Side-chain swaps in an antibody against bacterial thioredoxin

Target, bacterial thioredoxin: MAKEITTANFETEVLKSEKPVLIDFWATWCGPCMRQGPVVEELAEEGYAVGKVDVDQNMALAQQFRVVSIPTLILFKDGAEVKRFVGLTSKEELKSALEG

Starting antibody Fv: VH: QVQLVESGGGVVRPGRSLRLSCAASGFTFSKHDMNWVRQAPGKGLEWVAYIGRKGSDKYYRDSVKGRFTISRDDSKNTLYLQMNSLRTEDTAVYYCARDEVEEPPRPHTPIGMDVWGLGTTVTVSS VL: DIVMTQSPLSLSVTPGEPASISCRSSQSLLDMLGINILDWYLQKPGHSPQLLIYLASNRYSGVPDRFSGSGSGTEYTLKISRVEAEDVGVYYCMQDHYVPLTFGQGTKLEIK

Backbone model:
Amino acid sequence: MAKEITTANFETEVLKSEKPVLIDFWATWCGPCMRQGPVVEELAEEGYAVGKVDVDQNMALAQQFRVVSIPTLILFKDGAEVKRFVGLTSKEELKSALEG
Amino acid sequence: QVQLVESGGGVVRPGRSLRLSCAASGFTFSKHDMNWVRQAPGKGLEWVAYIGRKGSDKYYRDSVKGRFTISRDDSKNTLYLQMNSLRTEDTAVYYCARDEVEEPPRPHTPIGMDVWGLGTTVTVSS
Amino acid sequence: DIVMTQSPLSLSVTPGEPASISCRSSQSLLDMLGINILDWYLQKPGHSPQLLIYLASNRYSGVPDRFSGSGSGTEYTLKISRVEAEDVGVYYCMQDHYVPLTFGQGTKLEIK
Repeated sequence: MAKEITTANFETEVLKSEKPVLIDFWATWCGPCMRQGPVVEELAEEGYAVGKVDVDQNMALAQQFRVVSIPTLILFKDGAEVKRFVGLTSKEELKSALEG
Repeated sequence: QVQLVESGGGVVRPGRSLRLSCAASGFTFSKHDMNWVRQAPGKGLEWVAYIGRKGSDKYYRDSVKGRFTISRDDSKNTLYLQMNSLRTEDTAVYYCARDEVEEPPRPHTPIGMDVWGLGTTVTVSS
Repeated sequence: DIVMTQSPLSLSVTPGEPASISCRSSQSLLDMLGINILDWYLQKPGHSPQLLIYLASNRYSGVPDRFSGSGSGTEYTLKISRVEAEDVGVYYCMQDHYVPLTFGQGTKLEIK
């Protein structure tokens, strides 16, 4: 199951993670986010480190990373953003980025 | 052949419950997100609920939140809608509909609801 | 909720003549990638709905090329270049850029 990421746990779960972490910035009112969720859950079931940030409840994180549209998925490695995906993104593309 | 068949509709009094089923065949049910859409007599289409293919991502229109529960059993290729505390405004034909998601190697592109069932009628009247 | 407004609500067309149905949304359905998240459905008399057009302009598999969709942002159009008897029914636009997903009120197309 993808982890709920908040301002409170972001440093520990994302920035200090030993493996790449993919973070899905989403909101409950967002149609494409509704479809992105199952893709992220599949990646979680396959053992990838994935998390979700509700932008309405964590506006400071969304502002910090300049998330201006949703869904936006950001790949973090070694405490830094290394890639981002704006809009609904396929499992294959996300999986490739997580592995590469 | 790709097919969705709803069942479980009926005539009930307000406050009662019904459980709708949608049997899927001819495609890999577990790879598709699913919707319920309803149509009141003589009216247009109204989206009711969505469930992701992993079963944990669920969304509802506000007027049914807390009363309706969408679920799926992939081992039975069946989508469900549990309808509690039914009201007269819930009277409609209920359709299940498959969300068509384009699979790899192409980008994930939502195509909409490409397969619809025949519908099952729910009538809530005093 | 995003209000989808269709016009006309009813139209009567001579076979072989064109038809045009417009759909307006209360907010833009255009995403940051330039994708208009709007679909068109047809419900023939006595039948369940069927998908015609997705993402504003793409014909779903098996849909005749006399159907075309266009538009962006808040204004969308479905055109039928030559109406045939099998085209009768109620046409719905639907947006899924926002939850809840919402449909227009429908446009009934009839043959004169």

The site ran from thioredoxin's exposed Trp29 through Pro32, Met34 and Arg35 to an acidic helix face bearing Glu41, Glu42 and Glu45, with the Leu88 to Ser90 loop alongside. Antibody residues are marked HC (heavy chain) or LC (light chain) and numbered sequentially along each chain; unmarked residues belong to the target. All structures and binding effects described here were predicted rather than measured.

Trial 1 combined HC G52F, at a glycine that grazed Pro38, with HC K54S, at a lysine that lay against Glu41 and Glu42 and paired with Glu45. Computed binding went down sharply, and no reliable pose emerged. Crowding by the ring, loss of the positive charge, or both may have been responsible.

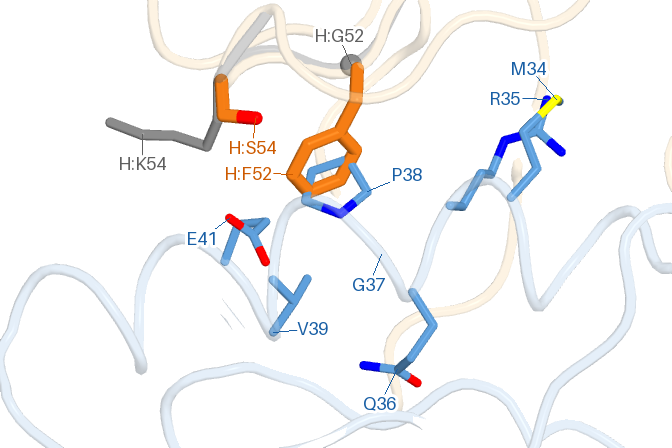
HC G52F and K54S are overlaid on the earlier pose near Pro38 and Glu41, with old side chains gray, new ones orange and target residues blue. Dashes in these pictures mark polar contacts in a single prediction; the description keeps to bonds found in a majority of the models.

Trial 2 paired HC D57S with LC Y98N. The aspartate had touched Gly37 and Pro38 and formed a salt bridge with Lys52, while the tyrosine rested on Trp29. The swaps were predicted to diminish binding greatly. The pose was uncertain, but two separate patches may have weakened at once.

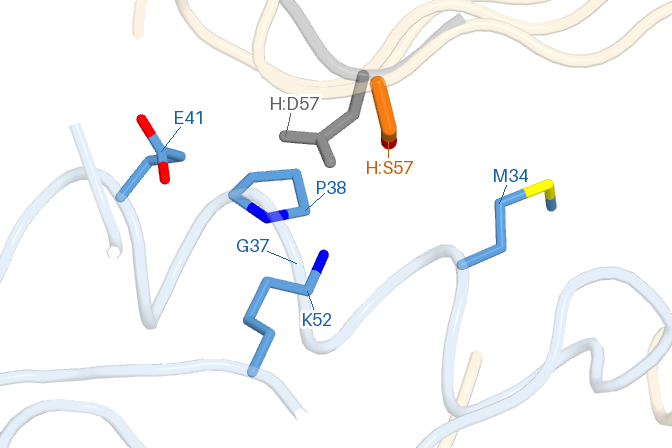
HC D57S is overlaid on the earlier pose beside Gly37, Pro38 and Lys52.

Trial 3 made HC D57S alongside HC D99E, which lengthened a salt-bridge partner of Arg35. Computed binding fell steeply, again without a dependable pose. Disturbing two salt bridges together was a possible cause, and the start remained the running best.

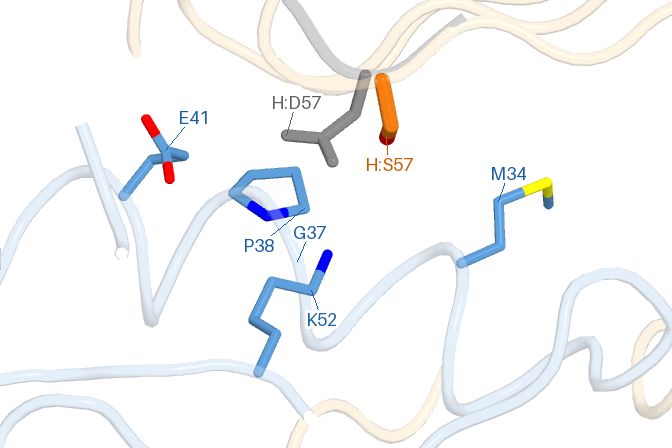
HC D57S is placed on the earlier pose near Pro38, Glu41 and Lys52.

Trial 4, HC H108L, replaced a histidine lying against Leu88, Thr89 and Ser90. It was predicted to boost binding and was carried forward. Leucine touched the same residues, so its nonpolar side chain probably suited the surface around Leu88 better.

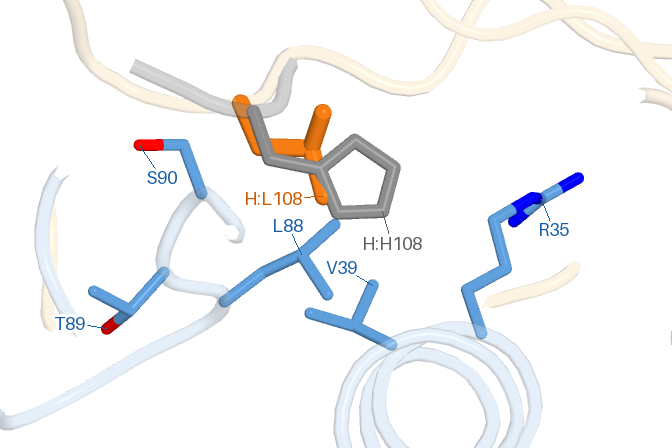
HC H108L is shown with Leu88, Thr89 and Ser90.

Trial 5 joined HC S56K, at a serine that brushed Glu41, with HC R106G, at an arginine with no lasting target contact. Computed binding went up, and both swaps were kept. The lysine settled against Glu41, and HC Asp57 no longer sat close to that like charge, while the glycine made no consistent contact. Better charge balance was plausible, although neither swap was tested alone.

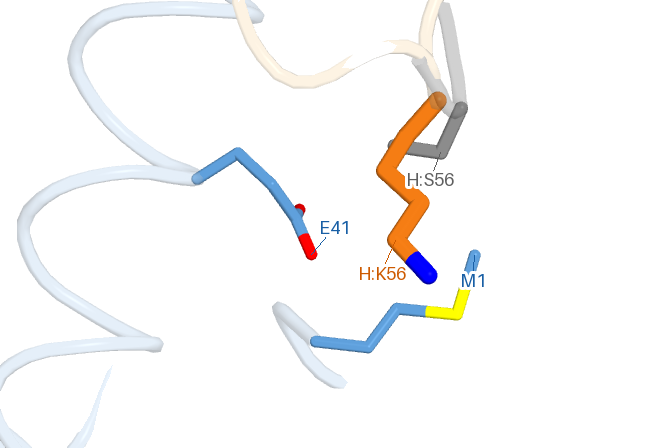
HC S56K is shown with Met1 and Glu41.

Trial 6 combined HC P104L, at the fringe of Ser90, with LC Y98M, against Trp29. Computed binding held level, and neither was kept. The leucine still only grazed Ser90, and methionine apparently stood in for tyrosine against the tryptophan ring.

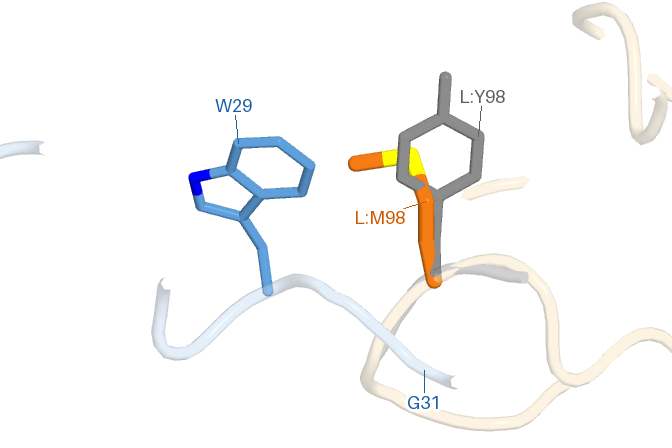
LC Y98M is shown with Trp29 and Gly31.

Trial 7 made HC K54R and HC K56R, at lysines facing the acidic helix. Predicted binding scarcely moved, so the lysines stayed. HC Arg54 preserved the Glu45 salt bridge and HC Arg56 added one to Glu41, suggesting that either positive side chain served here.

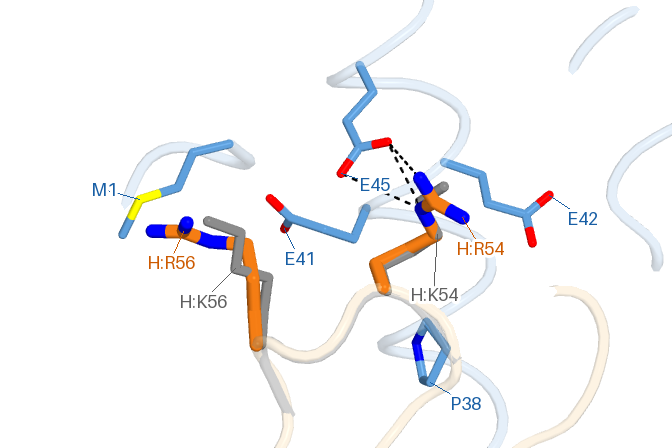
HC K54R and K56R are shown with Glu41, Glu42 and Glu45.

Trial 8 paired HC P104T, at the proline skimming Ser90, with LC I37Y, at an isoleucine against Pro32. The pair was predicted to boost binding and entered the running best. Threonine remained peripheral, tyrosine lay on Pro32, and LC Met32 gained contact with Val68. Aromatic rings stack well on proline, which may explain the gain, though the swaps were not separated.

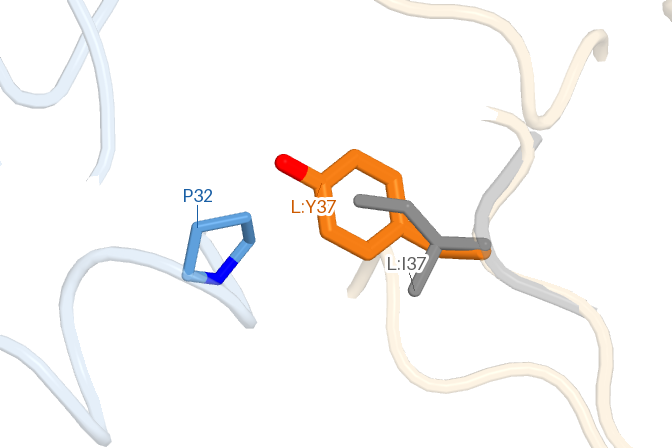
LC I37Y is shown with Pro32.

Trial 9 combined HC Y50I, at a tyrosine against Met34, with HC G106R, at a glycine whose backbone by now hydrogen-bonded to Ser90 and Glu93. Computed binding went down. Isoleucine still reached Met34 and arginine paired with Glu93, but the backbone bonds vanished, as did packing of HC Asp33 on Pro38 and HC Arg53 on Glu42. The new salt bridge apparently could not offset these changes.

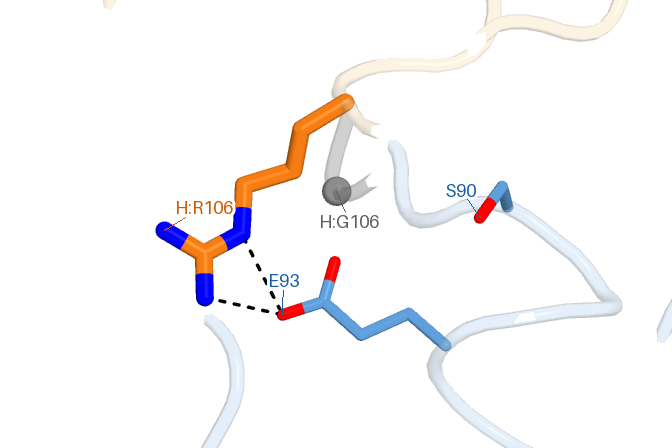
HC G106R is shown with Ser90 and Glu93.

Trial 10, HC Y59F, removed the hydroxyl from another tyrosine on Met34. Predicted binding was essentially unchanged, and the swap was dropped. Phenylalanine touched Met34 and also Trp26, so the hydroxyl seemed dispensable.

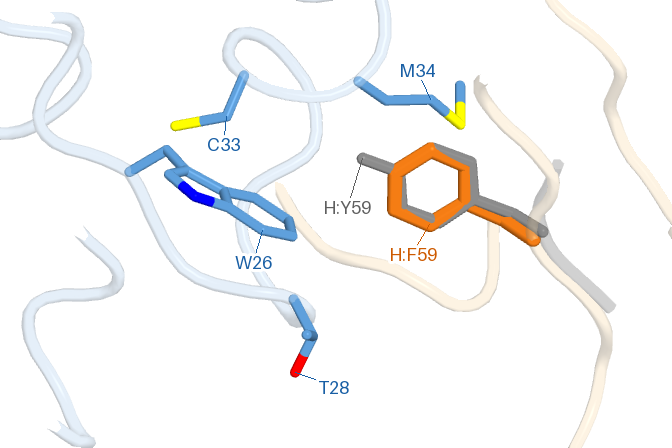
HC Y59F is shown with Trp26 and Met34.

Trial 11, LC V99F, enlarged a valine that touched Trp29 and Met34 and shared a backbone hydrogen bond with Trp29. This single swap was predicted to diminish binding severely. The Trp29 contacts survived, but the Met34 contact was lost, along with some HC packing on Pro38 and Glu42. The ring was probably too bulky and shifted the antibody on the helix.

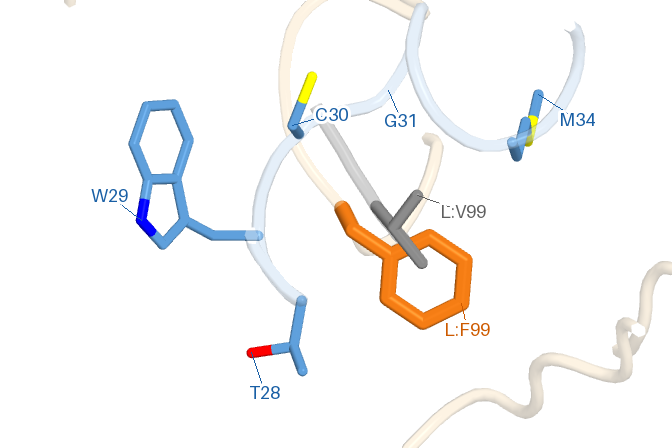
LC V99F is shown with Trp29, Gly31 and Met34.

Trial 12 brought together HC Y50A, against Met34, and HC P105T, at a proline just reaching Glu93. Computed binding declined. Alanine hardly reached Met34, threonine only brushed Glu92, and contacts elsewhere rearranged. Losing the ring beside Met34 was the likelier cause.

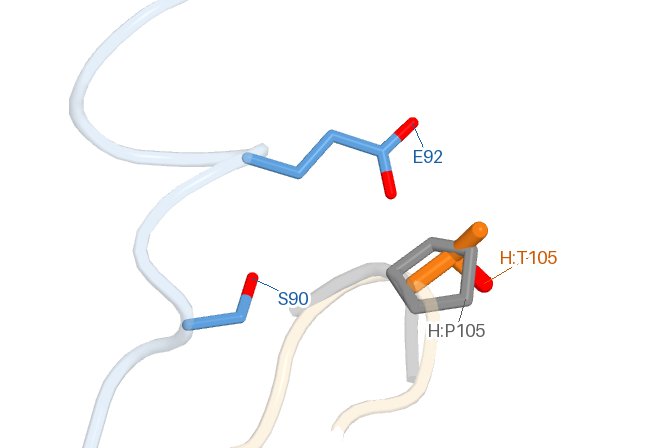
HC P105T is shown with Ser90 and Glu92.

Trial 13, LC D96I, replaced an aspartate salt-bridged to Arg35. Computed binding stayed about the same, as did the choice of running best. Isoleucine made only glancing contact with Gly31, Pro32 and Arg35. Perhaps HC Asp99 was partner enough for that arginine.

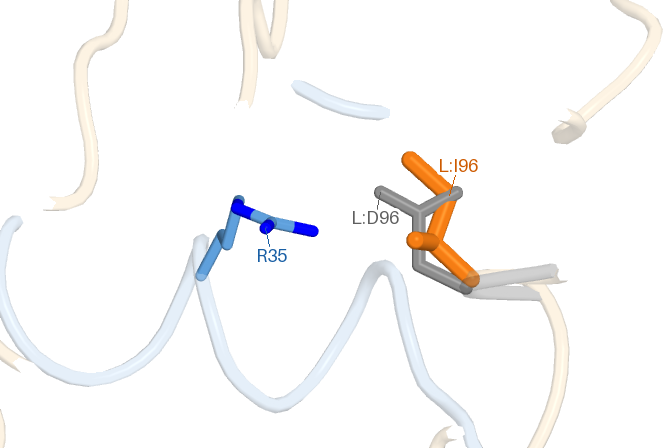
LC D96I is shown with Arg35.

Trial 14 combined LC D96E, at the same Arg35 partner, with HC L108I, at a leucine that touched Leu88 and Thr89 and hydrogen-bonded to the Leu88 backbone. Predicted binding held steady, and neither swap was adopted. The salt bridge and backbone bond both persisted, consistent with the similar chemistry of the replacements.

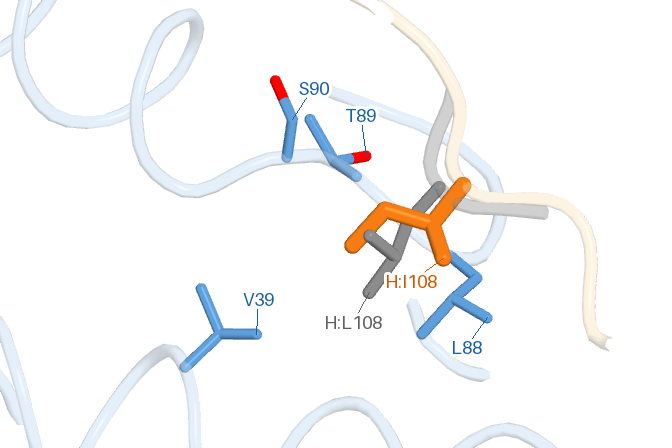
HC L108I is shown with Leu88, Thr89 and Ser90.

Trial 15 paired HC L108I, beside Leu88, with HC Y50I, beside Met34. Together they were predicted to diminish binding. HC Ile50 still touched Met34, but HC Ile108 lost its hold on Leu88, and several helix contacts lapsed. Comparison with trials 9, 12 and 14 pointed to the missing aromatic ring, without isolating it.

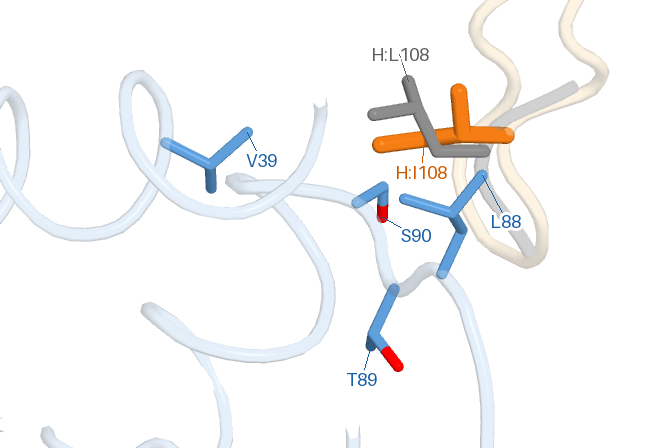
HC L108I is shown with Val39, Leu88, Thr89 and Ser90.

Trial 16 made HC Y50W, against Met34, and HC D57L, at the partner of Lys52. Computed binding was little changed, and the running best stood. Tryptophan covered Met34 and Pro38, while leucine lay against Gly37, Pro38 and Glu41. This packing may have compensated for the lost salt bridge.

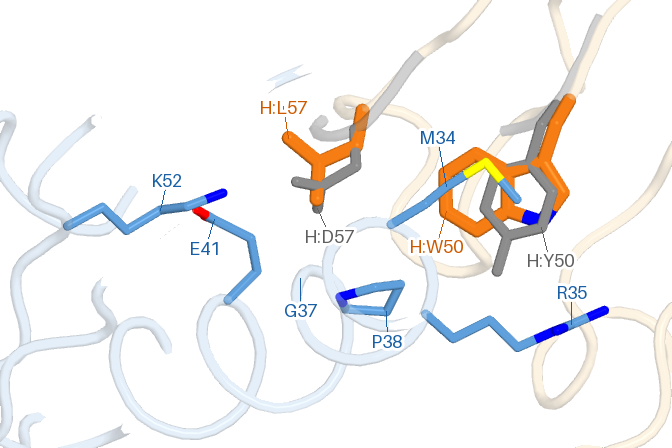
HC Y50W and D57L are shown with Met34, Pro38, Glu41 and Lys52.

Trial 17 used HC D57S and LC D96S, replacing aspartates paired with Lys52 and Arg35, respectively. Predicted binding stayed level, and neither was retained. Both salt bridges disappeared, leaving faint contacts. The contacts did not explain the contrast with trials 2 and 3, though the accompanying swaps and the running best both differed.

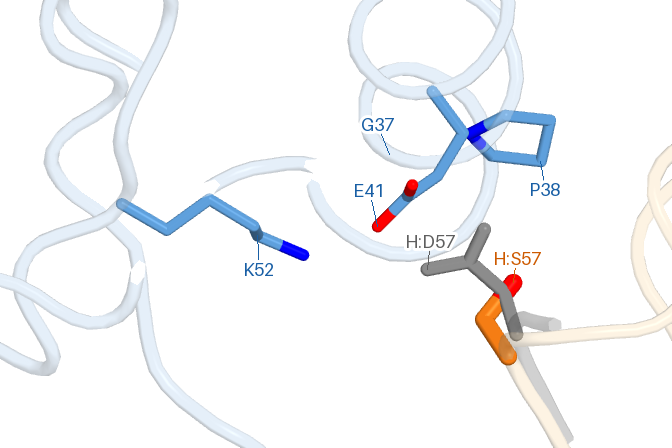
HC D57S is shown with Gly37, Pro38 and Lys52.

Trial 18 combined LC L33H, at a leucine on Val86, with LC Y37L, at the tyrosine on Pro32. Computed binding showed no clear change, and the pair was set aside. Histidine hydrogen-bonded to the Val86 backbone and leucine still met Pro32, but LC Met32 lost Val68. Either the new bond made up for the ring, or the ring was not essential.

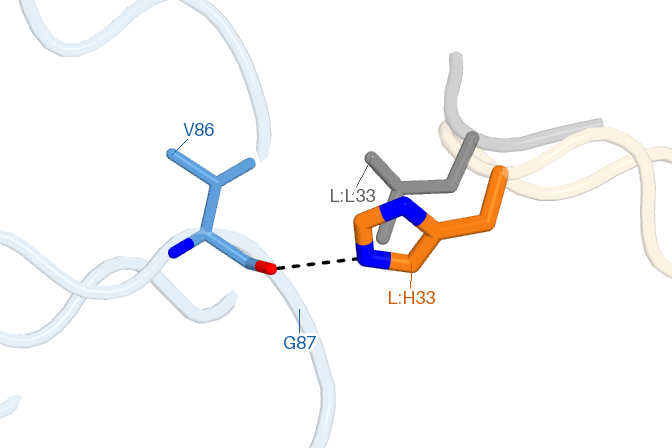
LC L33H is shown with Val86 and Gly87.

The best design overall came from trial 8. It carried HC S56K, P104T, R106G and H108L with LC I37Y, had a confidently modelled interface, and was predicted to bind far better than the start.

Its sequence: VH: QVQLVESGGGVVRPGRSLRLSCAASGFTFSKHDMNWVRQAPGKGLEWVAYIGRKGKDKYYRDSVKGRFTISRDDSKNTLYLQMNSLRTEDTAVYYCARDEVEETPGPLTPIGMDVWGLGTTVTVSS VL: DIVMTQSPLSLSVTPGEPASISCRSSQSLLDMLGINYLDWYLQKPGHSPQLLIYLASNRYSGVPDRFSGSGSGTEYTLKISRVEAEDVGVYYCMQDHYVPLTFGQGTKLEIK

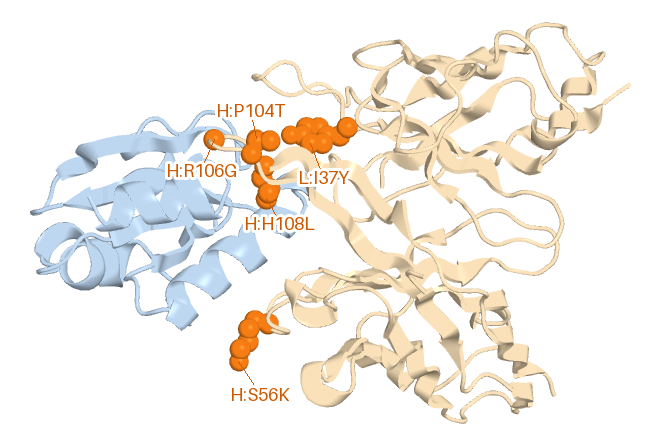
The final complex is shown with thioredoxin pale blue, the antibody pale orange and the side chains that differ from the start as orange spheres.

Against this thioredoxin, the predictions favored a closely fitted center around Trp29 and Met34, with a compact valine at LC 99 and an aromatic ring at HC 50. Tyrosine or phenylalanine served at HC 59, and tyrosine or methionine at LC 98. They also favored leucine at HC 108 against the Leu88 loop and lysine or arginine at HC 54 and HC 56 facing the glutamates. Glycine at HC 106 and tyrosine at LC 37 belonged to the best design, though their support came only from paired swaps.

The salt bridges from LC Asp96 and HC Asp57 appeared dispensable in the improved design, whereas HC Asp99, paired with Arg35, seemed safer left alone. The predictions argued against bulk at LC 99, smaller aliphatic residues at HC 50, and a large residue at HC 52 combined with loss of the positive charge at HC 54.